# Reading a minibinder interface on a cyanobacterial protein

The binder covers a helix near the target's N-terminus and a neighbouring stretch of strand and loop. The target is a cyanobacterial sequence, possibly a single domain, classed among polyketide synthase modules and related proteins. The binder is a helical protein of 72 residues.

Target sequence: MNASEQAKGLEITSKIASIVNLFKQYFPDGKADLKPWHNDPDTINLVDPDSIDIAFHFPGWSRKIQSRSILLQIRFHQDLVDNKQRLIGIETAGFNHTGEVWRLSTVDNWQLEGRCLPTEEITNKLKEFCRDIFQLF

Starting binder: SESTEELIKKLRNIRTVFVDLAEDDGDDDDDIVEALEAIMEMFENVAKETNDAAIIKAAQEMIDFLRKLLRR

A model of the two together, with the target as the first chain:
């Protein structure tokens, strides 16, 4: 679900703000978009209600990153007993005009898969970014 | 328990990030207004839920800033 729609309280909104700042520390040219989904009637049922979704848009296509945009998806489970969020996993996906070109999944043994992969330097930054996010939850 | 400084940093960080995002979303003034009003309401609630004068002052200053931004 769009991060803008998940930002309903101080704690989750503060975490979203921290995630945006963390991404900018690793990728200063990335601009956050808290509403990556349009929520059209045809696609709304495909949106995960138990995730925080943030896109990051670069000013141009990057050979090192192999994308113009990165979609971050943080899947969580909200415990109804203590009302705390439990982080299940993190995915980052690179997009260009043809769609998704690569994906890094923390729940799939930190595998980076795709047609055109980021450089090793960028992959390491993405992994460190994901590790830093786990420390927020 | 969270310190006064830690909470004020959270409020400041939220304001900074959401103001920056509102500036980048230049094609839809309604989305900007909605986002900033939601943040102002959140800061008002923080100020109401504490007796800490430093937190109340910081929250009120941030609310006043956002109100001026919304009035242009």
């Amino acid at each position: 679900m769009n991060a803008s729609e998940q930002a309903k309280g101080l704690e989750i909104t503060s975490k979203i703000a921290s995630i945006v700042n963390l991404f900018k520390q690793y990728f200063p040219d990335g601009k956050a978009d808290l509403k990556p989904w349009h929520n059209d009637p045809d696609t709304i049922n495909l949106v995960d209600p138990d995730s925080i979704d943030i896109a990051f848009h670069f000013p141009g296509w990057s050979r090192k990153i192999q994308s113009r945009s990165i979609l971050l998806q943080i899947r969580f489970h909200q415990d109804l007993v203590d009302n705390k969020q439990r982080l299940i996993g993190i995915e980052t996906a690179g997009f260009n005009h043809t769609g998704e070109v690569w994906r890094l999944s923390t729940v799939d043994n930190w595998q980076l898969e795709g047609r055109c992969l980021p450089t090793e330097e960028i992959t390491n930054k993405l992994k460190e970014f994901c590790r830093d996010i786990f420390q927020l939850f | 328990s969270e310190s006064t400084e830690e909470l004020i940093k959270k409020l400041r960080n939220i304001r900074t990030v959401f103001v920056d995002l509102a500036e980048d979303d230049g094609d839809d003034d309604d989305d900007i207004v909605e986002a900033l009003e939601a943040i102002m309401e959140m800061f008002e609630n923080v100020a109401k839920e504490t007796n800490d004068a430093a937190i109340i002052k910081a929250a009120q200053e941030m609310i006043d800033f956002l109100r001026k931004l919304l009035r242009r």

All structures and outcomes here come from comparing computed models, and none is measured. Mutations are always in the binder, and each design is made from and compared with the reference, the best design so far.

## Design 1

Is D24Y a favourable change for binding the target?

Result: No, it is predicted to be highly unfavourable. Binder D24, in helix 1, only grazes target K31, yet with tyrosine the complex cannot be modelled reliably. A small acid may suit this lysine-bearing edge better than a bulky ring.

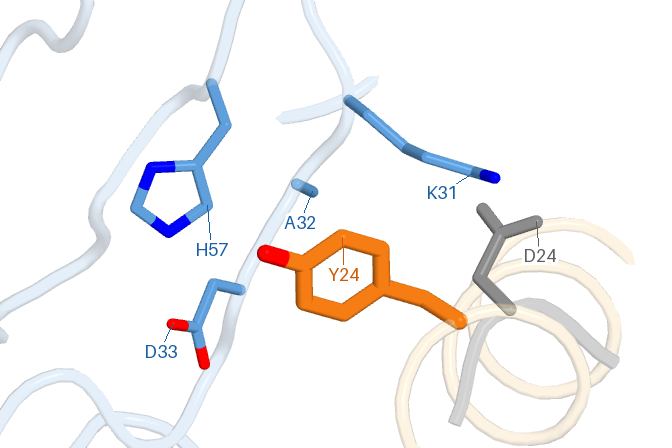
D24Y near target K31, A32, D33 and H57, with the old side chain gray, the new one orange and target residues blue. Dashes in these pictures mark polar contacts in a single prediction; the text counts only contacts that most of the models share.

## Design 2

Give a verdict on K10A+L11Y+D24P+V46N: tighter, looser or the same binding?

Result: Much looser, by prediction, with no dependable binding position. Alanine cannot keep binder K10's salt bridge to target E11, and proline may distort helix 1. Binder L11 and V46, both lightly touching target L10, change too, so no single cause can be isolated.

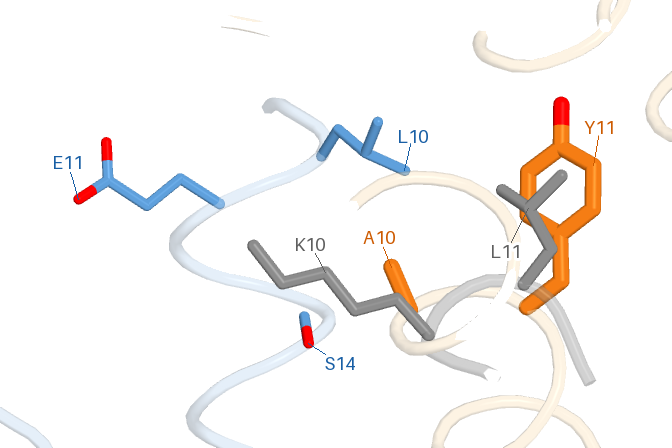
K10A and L11Y with target L10, E11 and S14.

## Design 3

Predict the effect of L7K on complex formation.

Result: Complex formation is predicted to be essentially unaffected. Binder L7 in helix 1 skims target L10, while K7 rests against it and binder K10 gains contact there too. Lysine's hydrocarbon stem can plausibly stand in for leucine, but the added contact brings no clear benefit.

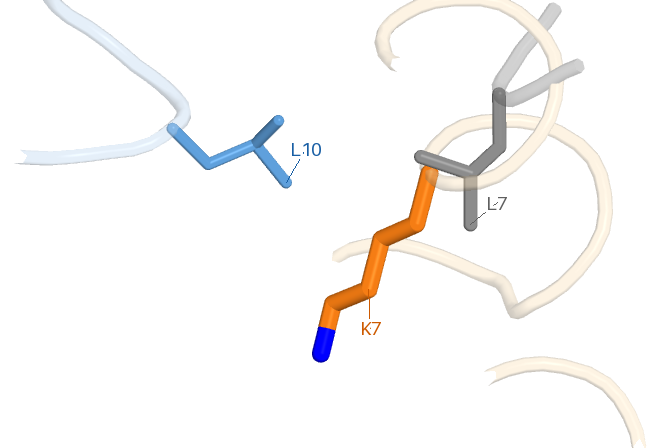
L7K beside target L10.

## Design 4

Say we engineer F18I into the binder. Gain, loss or no real change?

Result: A predicted loss of binding. In the reference, binder F18 reaches from helix 1 to target T13 and L34, spanning the helix and loop. With isoleucine the placement becomes uncertain, perhaps because the shorter, branched side chain cannot cover the same gap.

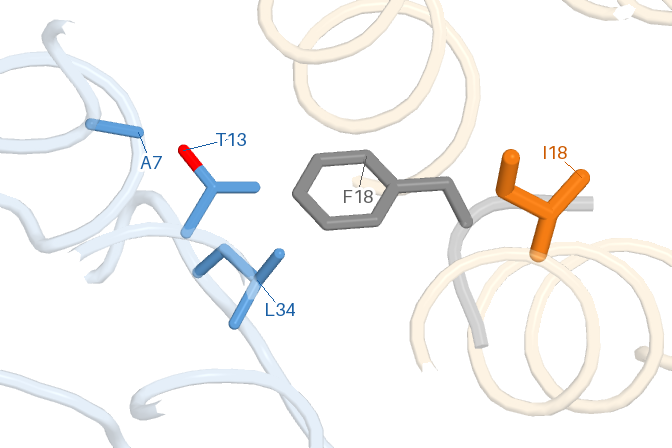
F18I with target A7, T13 and L34.

## Design 5

Does D31L disrupt association with the target?

Result: Yes, association is predicted to suffer. Binder D31, in helix 2, forms a salt bridge with target K35. Leucine has no charge to offer, and the missing pairing may explain why the model finds no convincing complex.

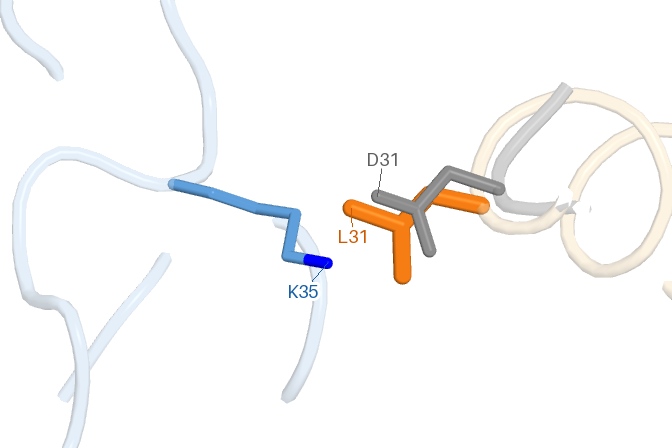
D31L near target K35, with the variant laid onto the earlier design's pose.

## Design 6

Is the V46M variant a weaker or stronger partner?

Result: Much weaker, the model suggests. Binder V46 in helix 2 just brushes target L10, and methionine leaves the binding position unresolved. Both residues are hydrophobic, so the longer side chain may be the difficulty.

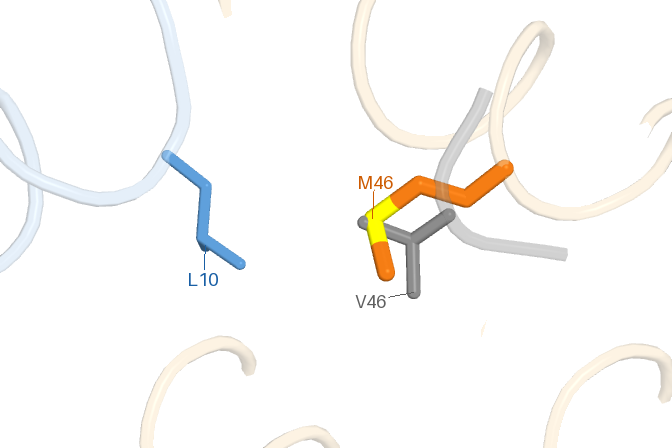
V46M beside target L10.

## Design 7

Could you say whether D25N favours binding?

Result: Yes, it is predicted to be favourable, and this design becomes the reference. Binder D25 in helix 1 makes no lasting target contact, while N25 lightly touches target A32. That touch explains little, though shedding a charge while staying polar may help in this very acidic stretch of the binder.

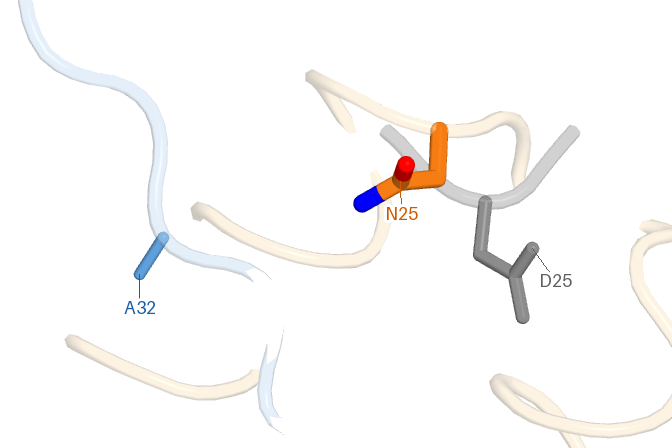
D25N beside target A32.

## Design 8

What is the verdict on N25V: tighter, looser or the same?

Result: Binding is predicted to be much looser. The light contact with target A32 disappears, as does a salt bridge that the reference makes between binder D24 and target K24. Valine is also uncharged, so neutrality alone is not enough. Asparagine's polarity or backbone preferences may help position its neighbour.

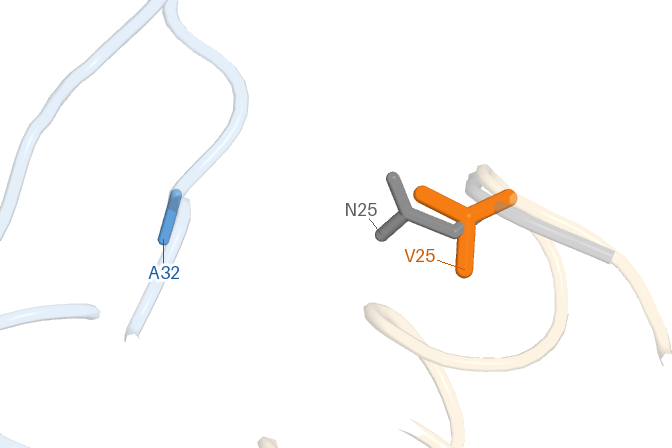
N25V beside target A32.

## Design 9

How does F18W+L21K affect complex formation?

Result: Complex formation is predicted to be strongly disfavoured, and no trustworthy arrangement emerges. Binder F18 and L21 both lie against target L34, with F18 also meeting target T13 and L21 meeting target A32. A larger ring may crowd this patch and a charge may be costly to bury, but the effects cannot be separated.

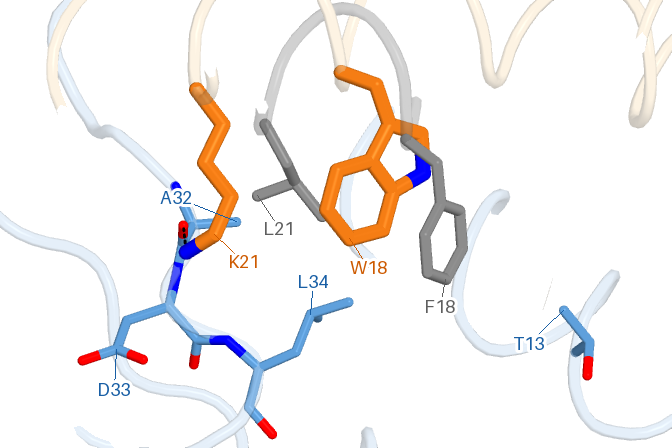
F18W and L21K with target T13, A32, D33 and L34.

## Design 10

Suppose we introduce L7W+I39K. Gain, loss or no real change?

Result: A large predicted loss, with the binder's placement in doubt. Binder L7 only skims target L10, and binder I39 has no consistent target contact, so lost contacts explain little. Tryptophan may be too bulky, or lysine may disturb the packing of helix 2.

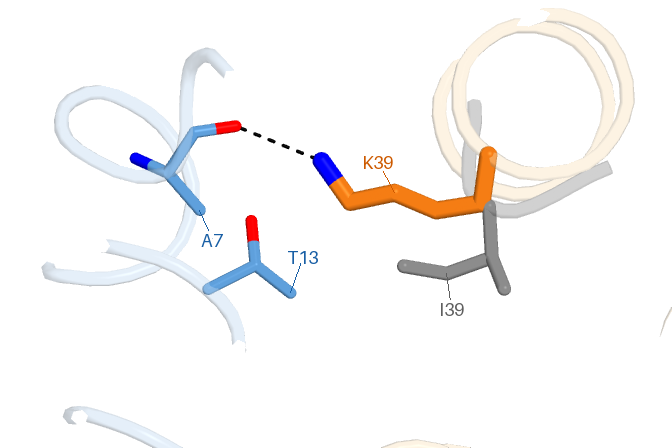
I39K near target A7 and T13.

## Design 11

Does L11F+I14P+L21F+I39P disrupt the association?

Result: Yes, severely, according to the model, which yields no reliable complex. Binder I14 loses the side chain that lies against target T13 and S14, and rings replace the leucines near target L10 and L34. Prolines inside helices 1 and 2 are plausible culprits because they interrupt backbone hydrogen bonding, though neither is tested alone.

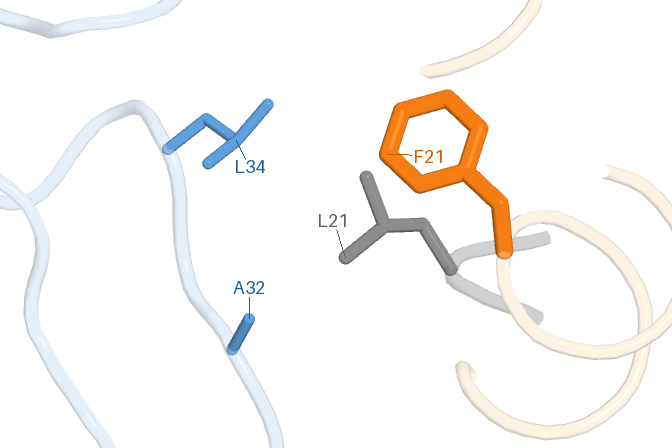
L21F near target A32 and L34, with the variant laid onto the earlier design's pose.

## Design 12

Does M42F make a weaker or stronger partner?

Result: A far weaker one, by prediction. Binder M42 extends from helix 2 to nestle against target G9, L10 and T13. With phenylalanine the model cannot settle on a binding position, which suggests that a rigid ring fits poorly so close to the target's helix.

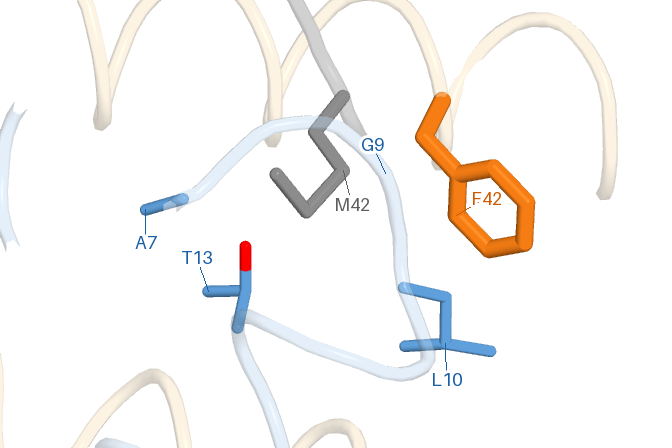
M42F with target A7, G9, L10 and T13.

## Design 13

Is N13L+M42L a favourable change?

Result: Yes, binding is predicted to improve, making this the new reference. Binder N13 in helix 1 only grazes target A17 and N21, whereas L13 sits against both and against target S18. Binder L42 keeps methionine's contacts with target G9, L10 and T13, and binder L7 settles onto target L10. Broader nonpolar coverage is a reasonable explanation, but the mutations share the credit.

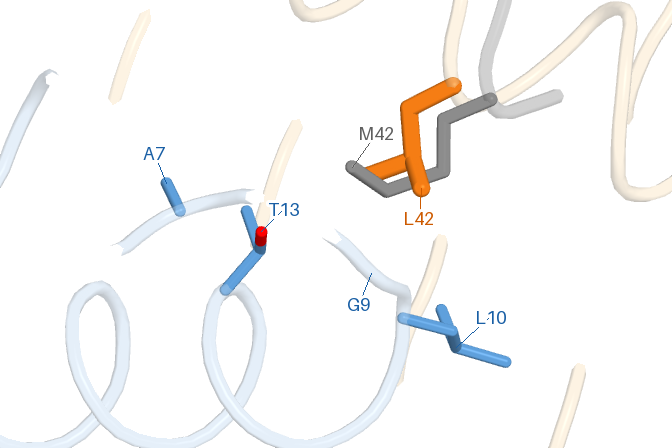
M42L with target A7, G9, L10 and T13.

## Design 14

Give a verdict on V46M in this reference: tighter, looser or the same?

Result: Much looser in the prediction. Binder V46 now lies firmly against target L10. Methionine keeps that contact, but binder L42 loses target T13. As in design 6, extra length seems unwelcome, here perhaps because it displaces the neighbouring turn of helix 2.

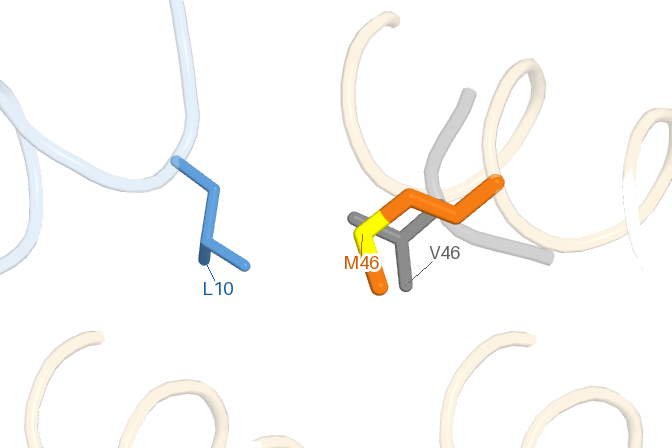
V46M against target L10.

## Design 15

Predict what L7I+I14V+I32S+R71A does to complex formation.

Result: Complex formation is predicted to be favoured, and this design becomes the reference. Binder V14 keeps isoleucine's contacts with target T13 and S14. Binder I7 eases away from target L10 as binder L11 closes onto it, and binder L13 loses target N21. Binder positions 32 and 71, in helices 2 and 3, make no steady contact before or after. Helix 1 may seat better, but the contacts single out no cause.

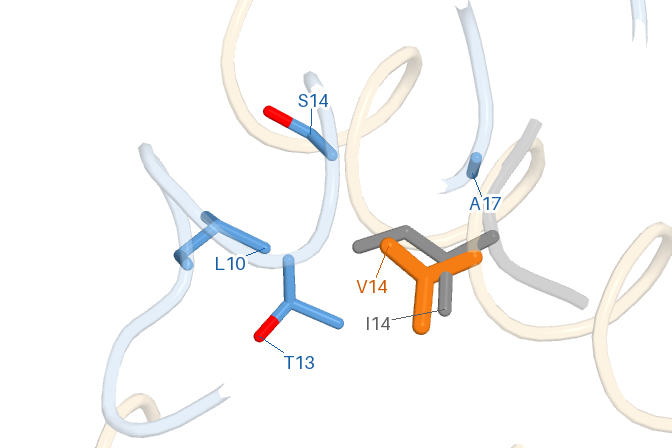
I14V with target L10, T13, S14 and A17.

## Design 16

Say we add E5A+V14I+S32N+A35M. Gain, loss or no real change?

Result: No real change is predicted, so the reference stays. Binder I14 meets target T13 and S14 just as valine does, suggesting that either fits. Binder M35 in helix 2 adds only a glancing contact with target L34, and binder positions 5 and 32 stay clear of the interface.

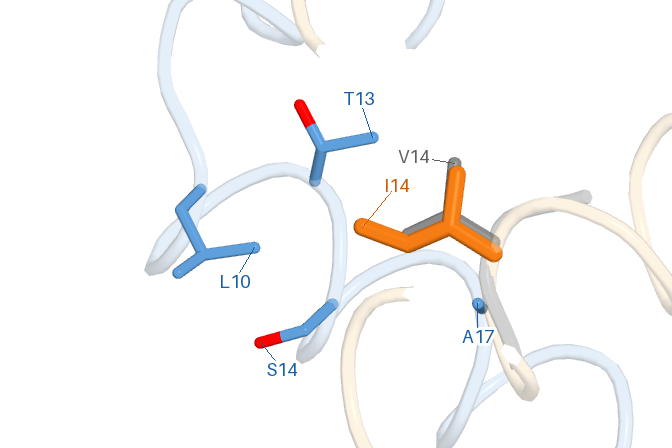
V14I with target L10, T13, S14 and A17.

## Design 17

Does E2I+K10Y+V17S+V46L disrupt association?

Result: Yes, heavy disruption is predicted, and the binder sits differently. E2I removes an acid close to target E11, but binder position 10 loses its salt bridge to that residue and its contacts with target L10 and S14. Binder position 17 leaves target A17 and V20, while position 46 moves from target L10 to A17. Losing both charge pairing and nonpolar contact probably outweighs any relief from repulsion.

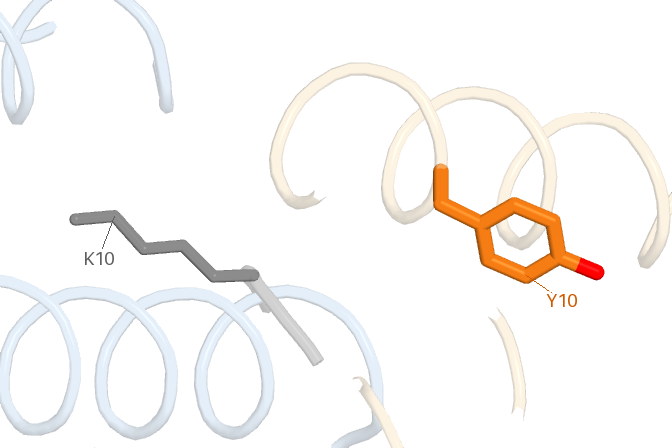
K10Y, with the old binder laid onto the new pose and no target residue close enough to be drawn.

## Design 18

Is the K10Y+L42T variant a weaker or stronger partner?

Result: Weaker, it appears from the model. Binder Y10 still lies against target L10 and S14 but cannot form the salt bridge to target E11. The shorter binder T42 keeps target G9 and L10 but misses T13. Either loss could matter, and binder E2 no longer sitting near target E11 does not make up for them.

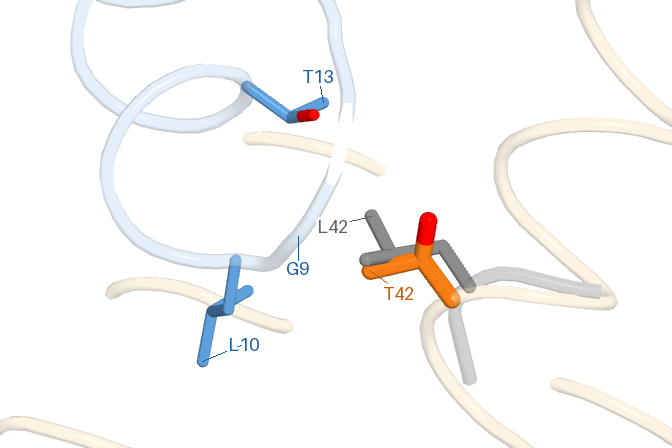
L42T with target G9, L10 and T13.

## Design 19

Could you say whether I7W+K10M+V17M+E34Q favours binding?

Result: No, it is predicted to be very unfavourable, with no credible complex. The mutations remove the charges behind binder K10's salt bridge to target E11 and binder E34's to target K35. They also add bulk facing target L10, A17 and V20. Lost charge pairing, crowding or both could be responsible.

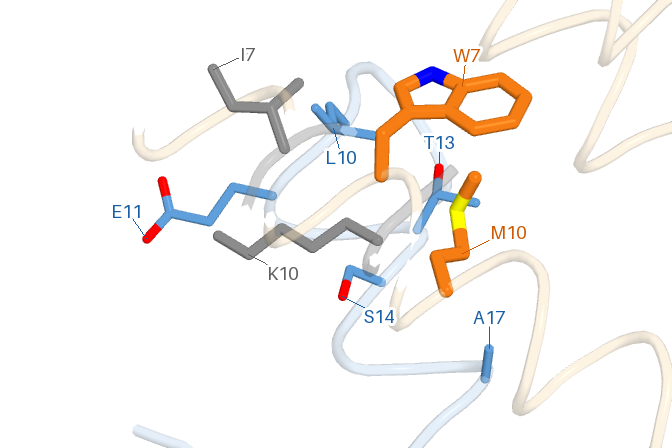
K10M and I7W with target L10, E11, T13, S14 and A17.

## What this target wants

Design 15 is the best overall, carrying L7I+N13L+I14V+D25N+I32S+M42L+R71A. It is predicted to bind far better than the start, and its interface is modelled with confidence.

Final binder: SESTEEIIKKLRLVRTVFVDLAEDNGDDDDDSVEALEAIMELFENVAKETNDAAIIKAAQEMIDFLRKLLAR

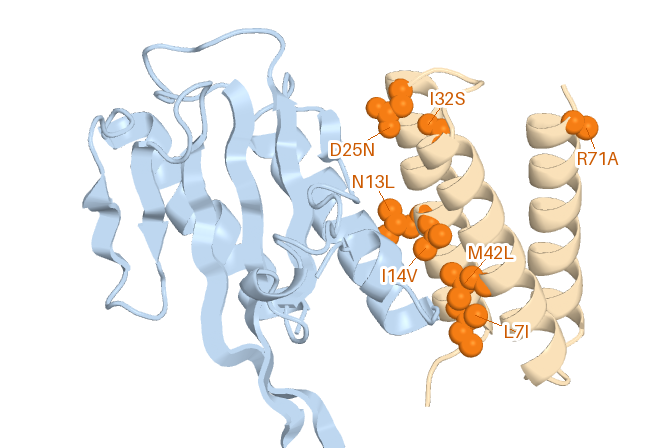
The final complex, with the target pale blue, the binder pale orange and side chains that differ from the start shown as orange spheres.

The predictions favour modestly sized aliphatic side chains along the target's helix. Binder L11, L42 and V46 gather around target L10, valine or isoleucine at binder position 14 covers target T13 and S14, and binder L13 and V17 meet at target A17. Binder F18 and L21 extend this nonpolar surface to target L34.

Around that patch, the models favour complementary charges: binder K10 for target E11, and binder D31 and E34 for target K35. Near target K31 and A32 they favour aspartate at binder position 24 and asparagine at 25. Support for binder positions 10, 11, 13, 17, 21 and 34 rests on contacts and combined mutations only.

The clearest changes to avoid, by prediction, are added bulk at binder positions 24, 42 and 46, isoleucine in place of F18, valine at 25 and leucine in place of D31. Designs that put proline in a helix or remove the K10 charge also fare poorly, though always alongside other mutations.